A phenylalanine, set on a strand among leucine and valine side chains, marks the site that this antibody Fv covers on a bacterial plasmid stabilization system protein. None of these antibodies has been made or tested; their structures and binding outcomes are all computed.

Target sequence: MARVEFLPSVNEDLRRIIGHLEQHEAAHIQERLGEIVSASDVLTNNPLIGRLTHNDLRELVIGQGARGYIALYQYVTALDTVFVLAIRAQRETGYARDA

Starting antibody: VH: EVQLVESGGGLVQPGGSLRLSCAASGFTFSDYNMNWVRQAPGKGLEWVGEIKVKARSYTTHYAESVKGRFTISRDDSKNSLYLQMNSLKTEDTAVYYCARLAYTIENHIITIEGFDPWGQGTTVTVSS VL: DIVMTQTPLSLSVTPGQPASISCKSSQSLSESGGITYANWVLQKPGQSPQRLIYEASNRGSGVPDRFSGSGSGTDFTLKISRVEAEDVGVYYCMQSLTNTTFGQGTKLEIK

This is the structural model for those sequences.
Amino acid sequence: MARVEFLPSVNEDLRRIIGHLEQHEAAHIQERLGEIVSASDVLTNNPLIGRLTHNDLRELVIGQGARGYIALYQYVTALDTVFVLAIRAQRETGYARDA
Amino acid sequence: EVQLVESGGGLVQPGGSLRLSCAASGFTFSDYNMNWVRQAPGKGLEWVGEIKVKARSYTTHYAESVKGRFTISRDDSKNSLYLQMNSLKTEDTAVYYCARLAYTIENHIITIEGFDPWGQGTTVTVSS
Amino acid sequence: DIVMTQTPLSLSVTPGQPASISCKSSQSLSESGGITYANWVLQKPGQSPQRLIYEASNRGSGVPDRFSGSGSGTDFTLKISRVEAEDVGVYYCMQSLTNTTFGQGTKLEIK
Repeated sequence: MARVEFLPSVNEDLRRIIGHLEQHEAAHIQERLGEIVSASDVLTNNPLIGRLTHNDLRELVIGQGARGYIALYQYVTALDTVFVLAIRAQRETGYARDA
Repeated sequence: EVQLVESGGGLVQPGGSLRLSCAASGFTFSDYNMNWVRQAPGKGLEWVGEIKVKARSYTTHYAESVKGRFTISRDDSKNSLYLQMNSLKTEDTAVYYCARLAYTIENHIITIEGFDPWGQGTTVTVSS
Repeated sequence: DIVMTQTPLSLSVTPGQPASISCKSSQSLSESGGITYANWVLQKPGQSPQRLIYEASNRGSGVPDRFSGSGSGTDFTLKISRVEAEDVGVYYCMQSLTNTTFGQGTKLEIK
């Protein structure tokens, strides 16, 4: 079973996601955060489940449709660790750290 | 200065036991998987085993030649790595090195940097 | 276990001339995220091993630029553009993907 590590920069992604939920989906905030937390359990047991992208980084789709999220991650075999590099809402056009 | 220093080597009879230590300094020891590598006189390098960090439950792996006889442990509070060697055989005669599996995470790029540093080694002689 | 096979096992070089060492692994050392788990280690006479190259082509800190590594997948090469007397020793390729293994070593001598 792999460990899941969220890189420190993901904290900004989570704050953005929580802020959006507080403004638009306050009644469902716990449910949406639960979906994100459950994604780490999926990656723990299935580190290669996400779709391959550039430079062999992987994306995991969390939830469905416009309300879903995408986690950008990498599995590093020597460390037996999934590093989550970014999380975005599926409606967003990219990851916050491209600039 | 990132540094590893082994100690505890010596002369021991076949069937005996010996405990090696590796003291770490200059880096956050608890962040890194650690390894033991040995070198018999006049021979090449042979990996002995590894111990992972606490976040990986200190999981260990061993070369087949030592499995069941050697035990790797670590004490993160003392920045120390250990090798307990039991049921020693003459073919265990070697210089024993500890080594860190180095890595960096920078700008979302994870780089696995091989074994660095290596210690100076400690000599184990198993002989009647 | 991943078998690492070095050639040649011995190399005698005139100072100032190039040297090349080949290493083949029994399975791919390349992984997602662009990580390649091939490394080169030098052991000079009477010294402990030291890192030379990591991730196939990156020089370790303090390693002169006359050393270069290349390769991917299963085939890796270490080159020394101009051999110097201080380069004598045994060169090992190694893999850090799973349960580390080393090549047999290549002894470099000055003739």

Numbering is sequential along each chain. At the start, CDR-H3 lays isoleucines against target Leu7, Val76, Leu79 and Phe83, while CDR-L1 hydrogen-bonds to target Thr77 and Ala78 in a short helical turn. Each variant is made from the working design, the best so far, and compared with it.

Should I expect light-chain S32R and I35L together to boost binding?

Prediction: No, expect a steep decline. In CDR-L1, Ser32 grazes target Leu52, Asp56, Arg58, Gln74 and Tyr75, and Ile35 rests on target Val76. The variant has no reliable placement on the target. A long arginine may crowd this spot, or leucine may fit Val76 poorly, but the effects cannot be separated.

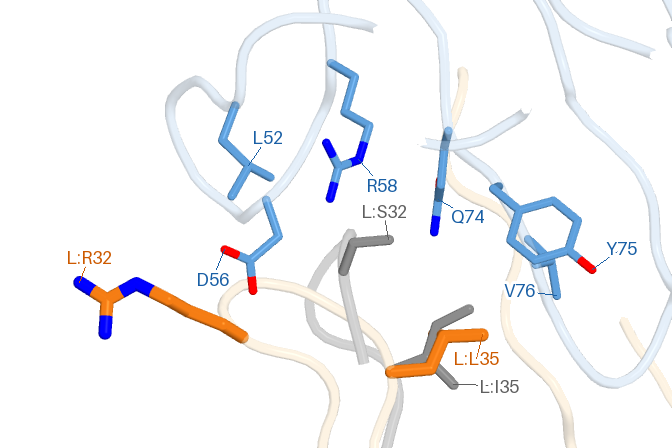
Light-chain S32R and I35L are laid onto the earlier pose, with old side chains gray, new ones orange, and target residues including Asp56, Arg58 and Val76 blue. Dashes in these pictures mark polar contacts in a single prediction; the description keeps to bonds found in a majority of the models.

Assuming the light-chain S32G variant were built, would it beat the working design at binding the target?

Prediction: Probably not; they'd be even. Glycine gives up serine's glancing contacts, and its backbone hydrogen-bonds to target Gln74. The serine side chain seems to contribute little, though it stays in the working design.

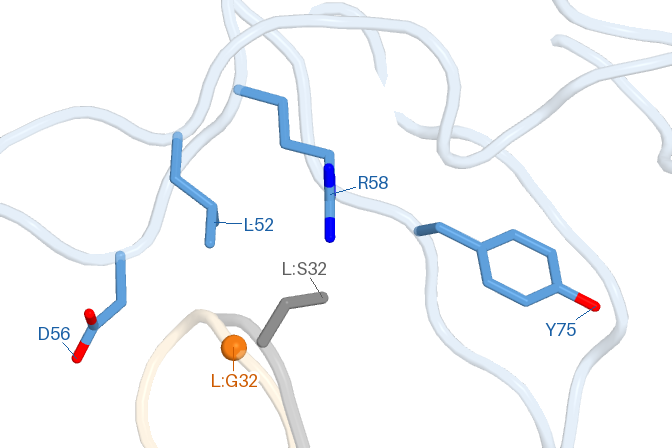
Light-chain S32G is shown with target Leu52, Asp56, Arg58 and Tyr75.

Statement: light-chain G33S would impair recognition of the target. True?

Prediction: True, recognition would be severely impaired. Gly33 of CDR-L1 makes a backbone-to-backbone hydrogen bond with target Asp56, and with serine no dependable complex emerges. The loop probably needs glycine's close approach or its unusual range of backbone angles.

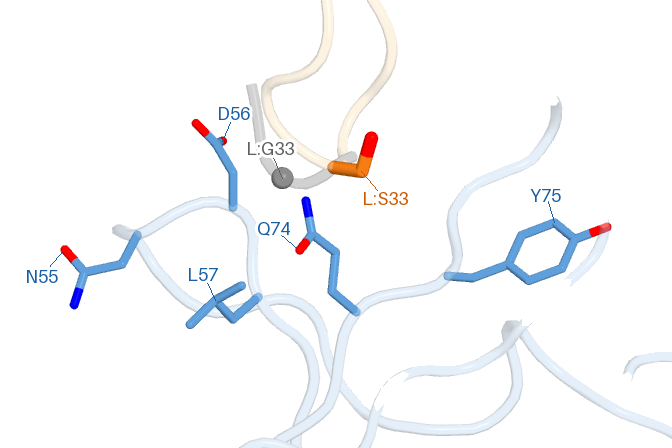
Light-chain G33S is shown with target Asn55, Asp56, Leu57, Gln74 and Tyr75.

Should I expect light-chain L97K to boost binding?

Prediction: Yes, a large boost is likely. Lysine lies against target Thr77 from CDR-L3, just as leucine does. The new contacts arise elsewhere: heavy-chain Lys52 hydrogen-bonds to the backbone of target Ala78, light-chain Glu31 meets target Val76, and the backbone of light-chain Ser32 bonds to target Gln74. Lysine's hydrocarbon stem may preserve the packing while its charged tip helps the interface settle. L97K is carried forward.

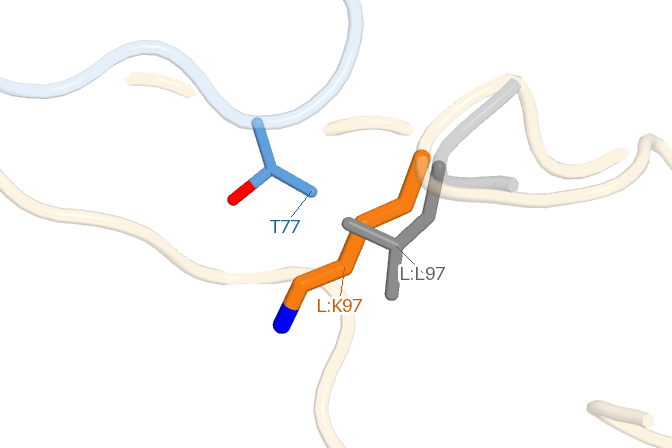
Light-chain L97K is shown beside target Thr77.

Assuming a variant with heavy-chain R56Y and I110T were built, would it outbind the working design?

Prediction: Probably not; it would fall far short. Arg56 of CDR-H2 now hydrogen-bonds to the backbones of target Met1 and Asp80, leans on Ala2 and forms a salt bridge with Asp80. Ile110 of CDR-H3 covers target Phe83. The variant cannot be placed with confidence. Smaller, polar threonine should suit that ring less well, and tyrosine lacks arginine's charge, so either replacement could be responsible.

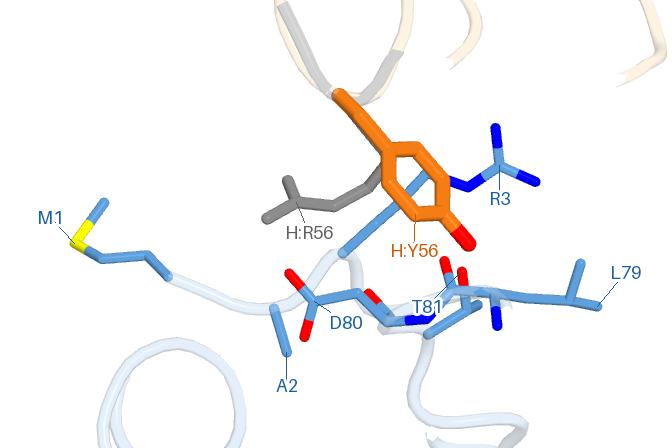
Heavy-chain R56Y is laid onto the earlier pose near target Met1, Ala2, Arg3 and Asp80.

Statement: heavy-chain R56N would impair recognition of the target. True?

Prediction: Not true; recognition would improve. Asparagine surrenders the salt bridge and the reach to target Met1 and Ala2, and hydrogen-bonds to the backbones of target Leu79 and Asp80. Heavy-chain Lys52 also gains contact with target Asp80, and heavy-chain His108 with target Arg97. A short amide apparently fits this stretch of backbone better than a long, charged side chain. R56N joins the working design.

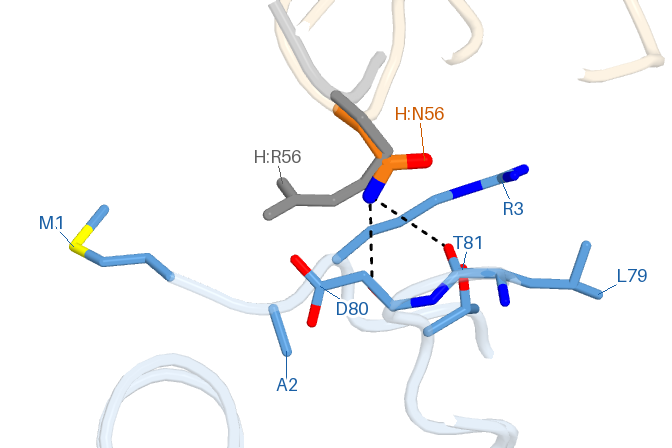
Heavy-chain R56N is shown with target Met1, Ala2, Leu79 and Asp80.

Should I expect heavy-chain N33Y to strengthen binding?

Prediction: No, expect a decline. Asn33 of CDR-H1 hydrogen-bonds to the backbone of target Ala78, whereas tyrosine bonds to the backbone of Leu79 and presses against that residue. Meanwhile heavy-chain Lys52 loses its target contacts, and heavy-chain Asn56 its bond to target Asp80. The bulky ring may gain its hold by displacing its neighbors.

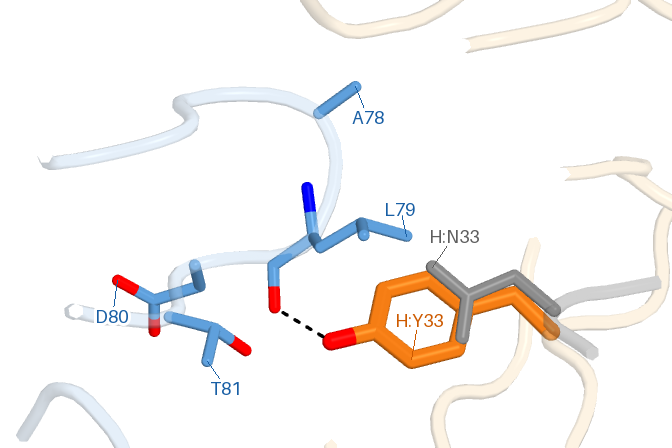
Heavy-chain N33Y is shown with target Ala78, Leu79, Asp80 and Thr81.

If heavy-chain V53Q and light-chain G33V were combined, would the variant beat the working design?

Prediction: Probably not; it would fall short. Heavy-chain position 53, in CDR-H2, only skims target Arg3 with either side chain. Light-chain Val33 trades glycine's backbone bond to target Asp56 for contact with Asn55, and light-chain Glu31 slips off target Val76. Given G33S, losing glycine is the likelier cause, although this pair does not isolate it.

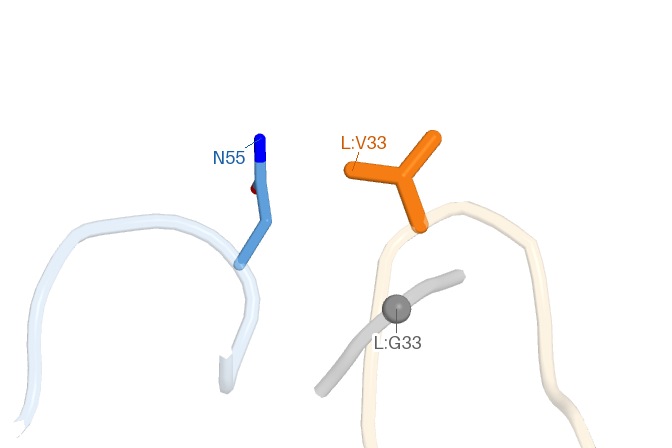
Light-chain G33V is shown beside target Asn55, with the old binder laid onto the new pose.

Statement: heavy-chain N33S would impair recognition of the target. True?

Prediction: Not true; recognition stays steady. Serine makes no lasting target contact, so the bond to the Ala78 backbone disappears, and heavy-chain His108 also leaves target Arg97. Set beside N33Y, this suggests that modest size matters more here than the hydrogen bond. Asparagine is retained.

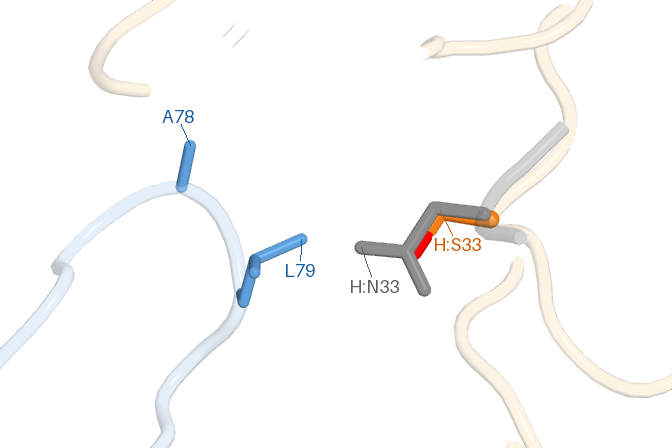
Heavy-chain N33S is shown with target Ala78 and Leu79.

Should I expect light-chain G34K to boost binding?

Prediction: No, expect no real change. Gly34 of CDR-L1 has no consistent partner on the target, and lysine merely brushes Asp56. The opposite charges probably meet too loosely to matter.

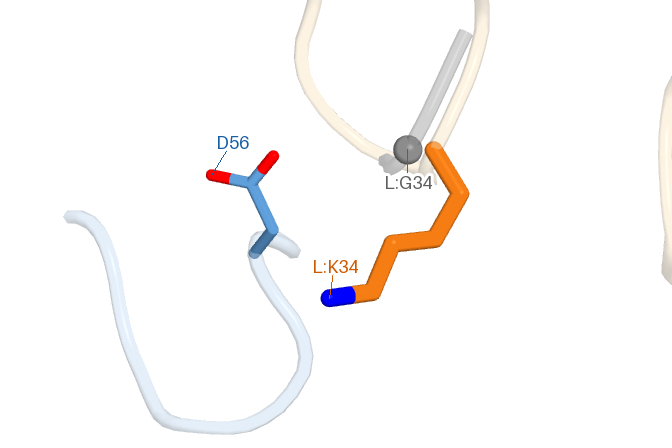
Light-chain G34K is shown beside target Asp56.

Assuming the heavy-chain N56A variant were built, would it bind better than the working design?

Prediction: Probably not; it would fall short. Alanine's methyl group cannot reproduce asparagine's hydrogen bonds to the backbones of target Leu79 and Asp80, and it finds no substitute contact. The benefit of R56N therefore seems to involve the amide itself, beyond simply removing arginine.

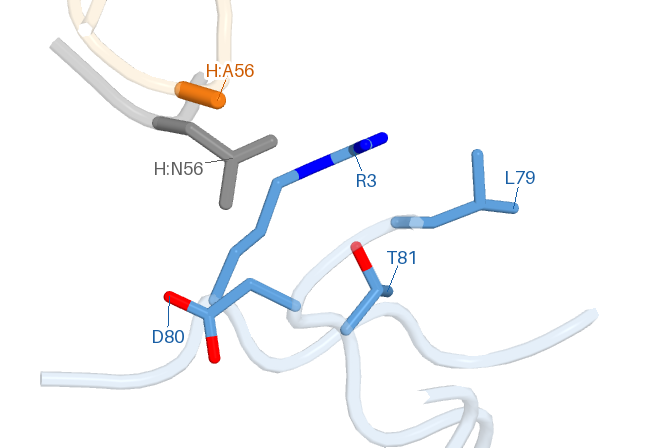
Heavy-chain N56A is shown with target Arg3, Leu79, Asp80 and Thr81.

Statement: light-chain G34R would impair recognition of the target. True?

Prediction: Not true; recognition stays about level. Where glycine stands clear of the target, arginine grazes Asn55, while heavy-chain Ile105 loses contact with target Leu7. As with lysine, there appears to be room for a long side chain but little for it to hold, and glycine stays.

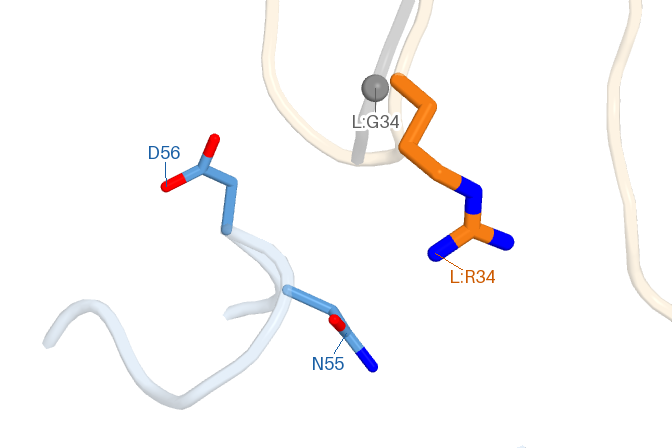
Light-chain G34R is shown with target Asn55 and Asp56.

Should I expect heavy-chain H108N with light-chain S96V to boost binding?

Prediction: Yes, a boost is likely. His108 of CDR-H3 sits against target Leu7 and Arg97 and hydrogen-bonds to Ser9. Asparagine keeps the Leu7 and Ser9 contacts, drops Arg97 and adds a hydrogen bond to the backbone of target Leu85. Light-chain position 96, in CDR-L3, scarcely reaches target Ala78 before or after. The new bond to a strand is a plausible explanation, but neither replacement is tried alone. Both are carried forward.

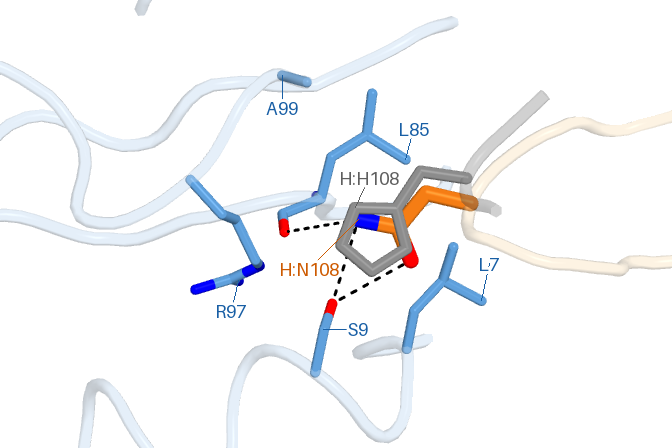
Heavy-chain H108N is shown with target Leu7, Ser9, Leu85 and Arg97.

Assuming the heavy-chain K52D variant were built, would it beat the working design at binding?

Prediction: Probably not; they'd be even. Lys52 of CDR-H2 bonds to the backbone of target Ala78 and lies against Asp80, while aspartate holds no stable contact. Tolerance of both the shortening and the charge reversal suggests that lysine's contacts are dispensable. The working design is unchanged.

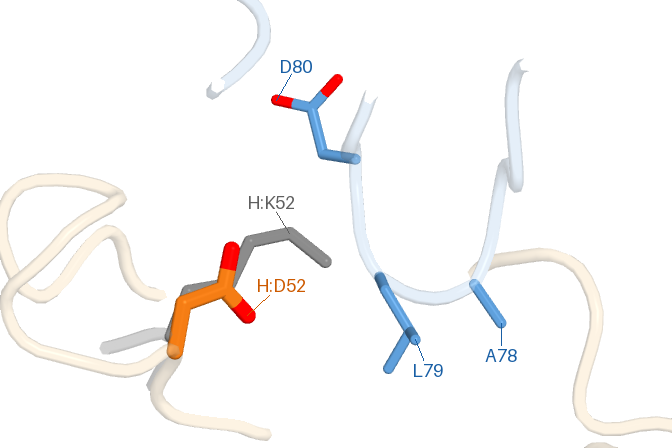
Heavy-chain K52D is shown with target Ala78, Leu79 and Asp80.

Statement: heavy-chain K52M would impair recognition of the target. True?

Prediction: Not true; recognition holds steady. Methionine loses the bond to target Ala78 and nestles against Leu79 and Asp80. Heavy-chain Asn56 regains a bond to the target Leu79 backbone, heavy-chain Asn108 packs against target Leu85, and light-chain Gly33 recovers its backbone bond to target Asp56. The contacts do not explain why these additions bring no gain, and lysine stays.

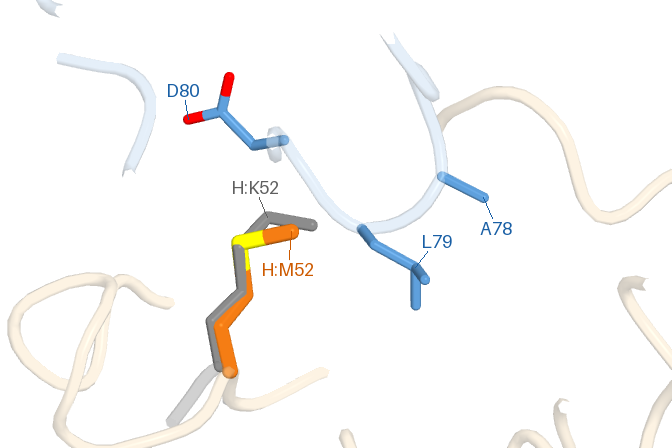
Heavy-chain K52M is shown with target Ala78, Leu79 and Asp80.

The best design overall carries heavy-chain R56N and H108N with light-chain S96V and L97K. Its interface is modelled with confidence, and it is predicted to bind far better than the starting antibody.

Final antibody: VH: EVQLVESGGGLVQPGGSLRLSCAASGFTFSDYNMNWVRQAPGKGLEWVGEIKVKANSYTTHYAESVKGRFTISRDDSKNSLYLQMNSLKTEDTAVYYCARLAYTIENNIITIEGFDPWGQGTTVTVSS VL: DIVMTQTPLSLSVTPGQPASISCKSSQSLSESGGITYANWVLQKPGQSPQRLIYEASNRGSGVPDRFSGSGSGTDFTLKISRVEAEDVGVYYCMQVKTNTTFGQGTKLEIK

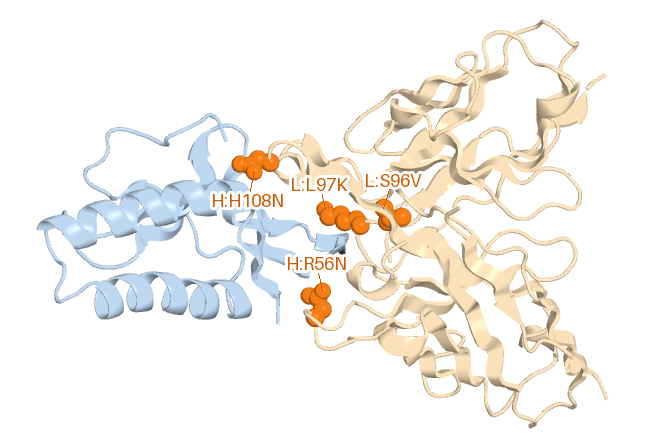
The whole final complex shows the target in pale blue, the antibody in pale orange, and side chains that differ from the start as orange spheres.

For this target, the predictions favor a hydrophobic CDR-H3 bordered by polar groups that reach the target's backbone. Heavy-chain Tyr103, Ile105, Ile110 and Ile112 cover target Leu7, Val76, Leu79 and Phe83, while light-chain Glu31 and Tyr37 hydrogen-bond to the turn at target Thr77 and Ala78. Lysine at light-chain 97, against target Thr77, gives the largest predicted gain. A short amide is favored at heavy-chain 56, facing the target Asp80 backbone, and, at least alongside light-chain Val96, at heavy-chain 108, facing target Ser9 and Leu85.

The predictions also favor keeping glycine at light-chain 33 and a small side chain at heavy-chain 33. They disfavor a bulky ring at the latter position, alanine at heavy-chain 56, and the pairings of light-chain S32R with I35L and heavy-chain R56Y with I110T. Heavy-chain 52 and light-chain 34 accept quite different side chains, with no expected benefit from those tried.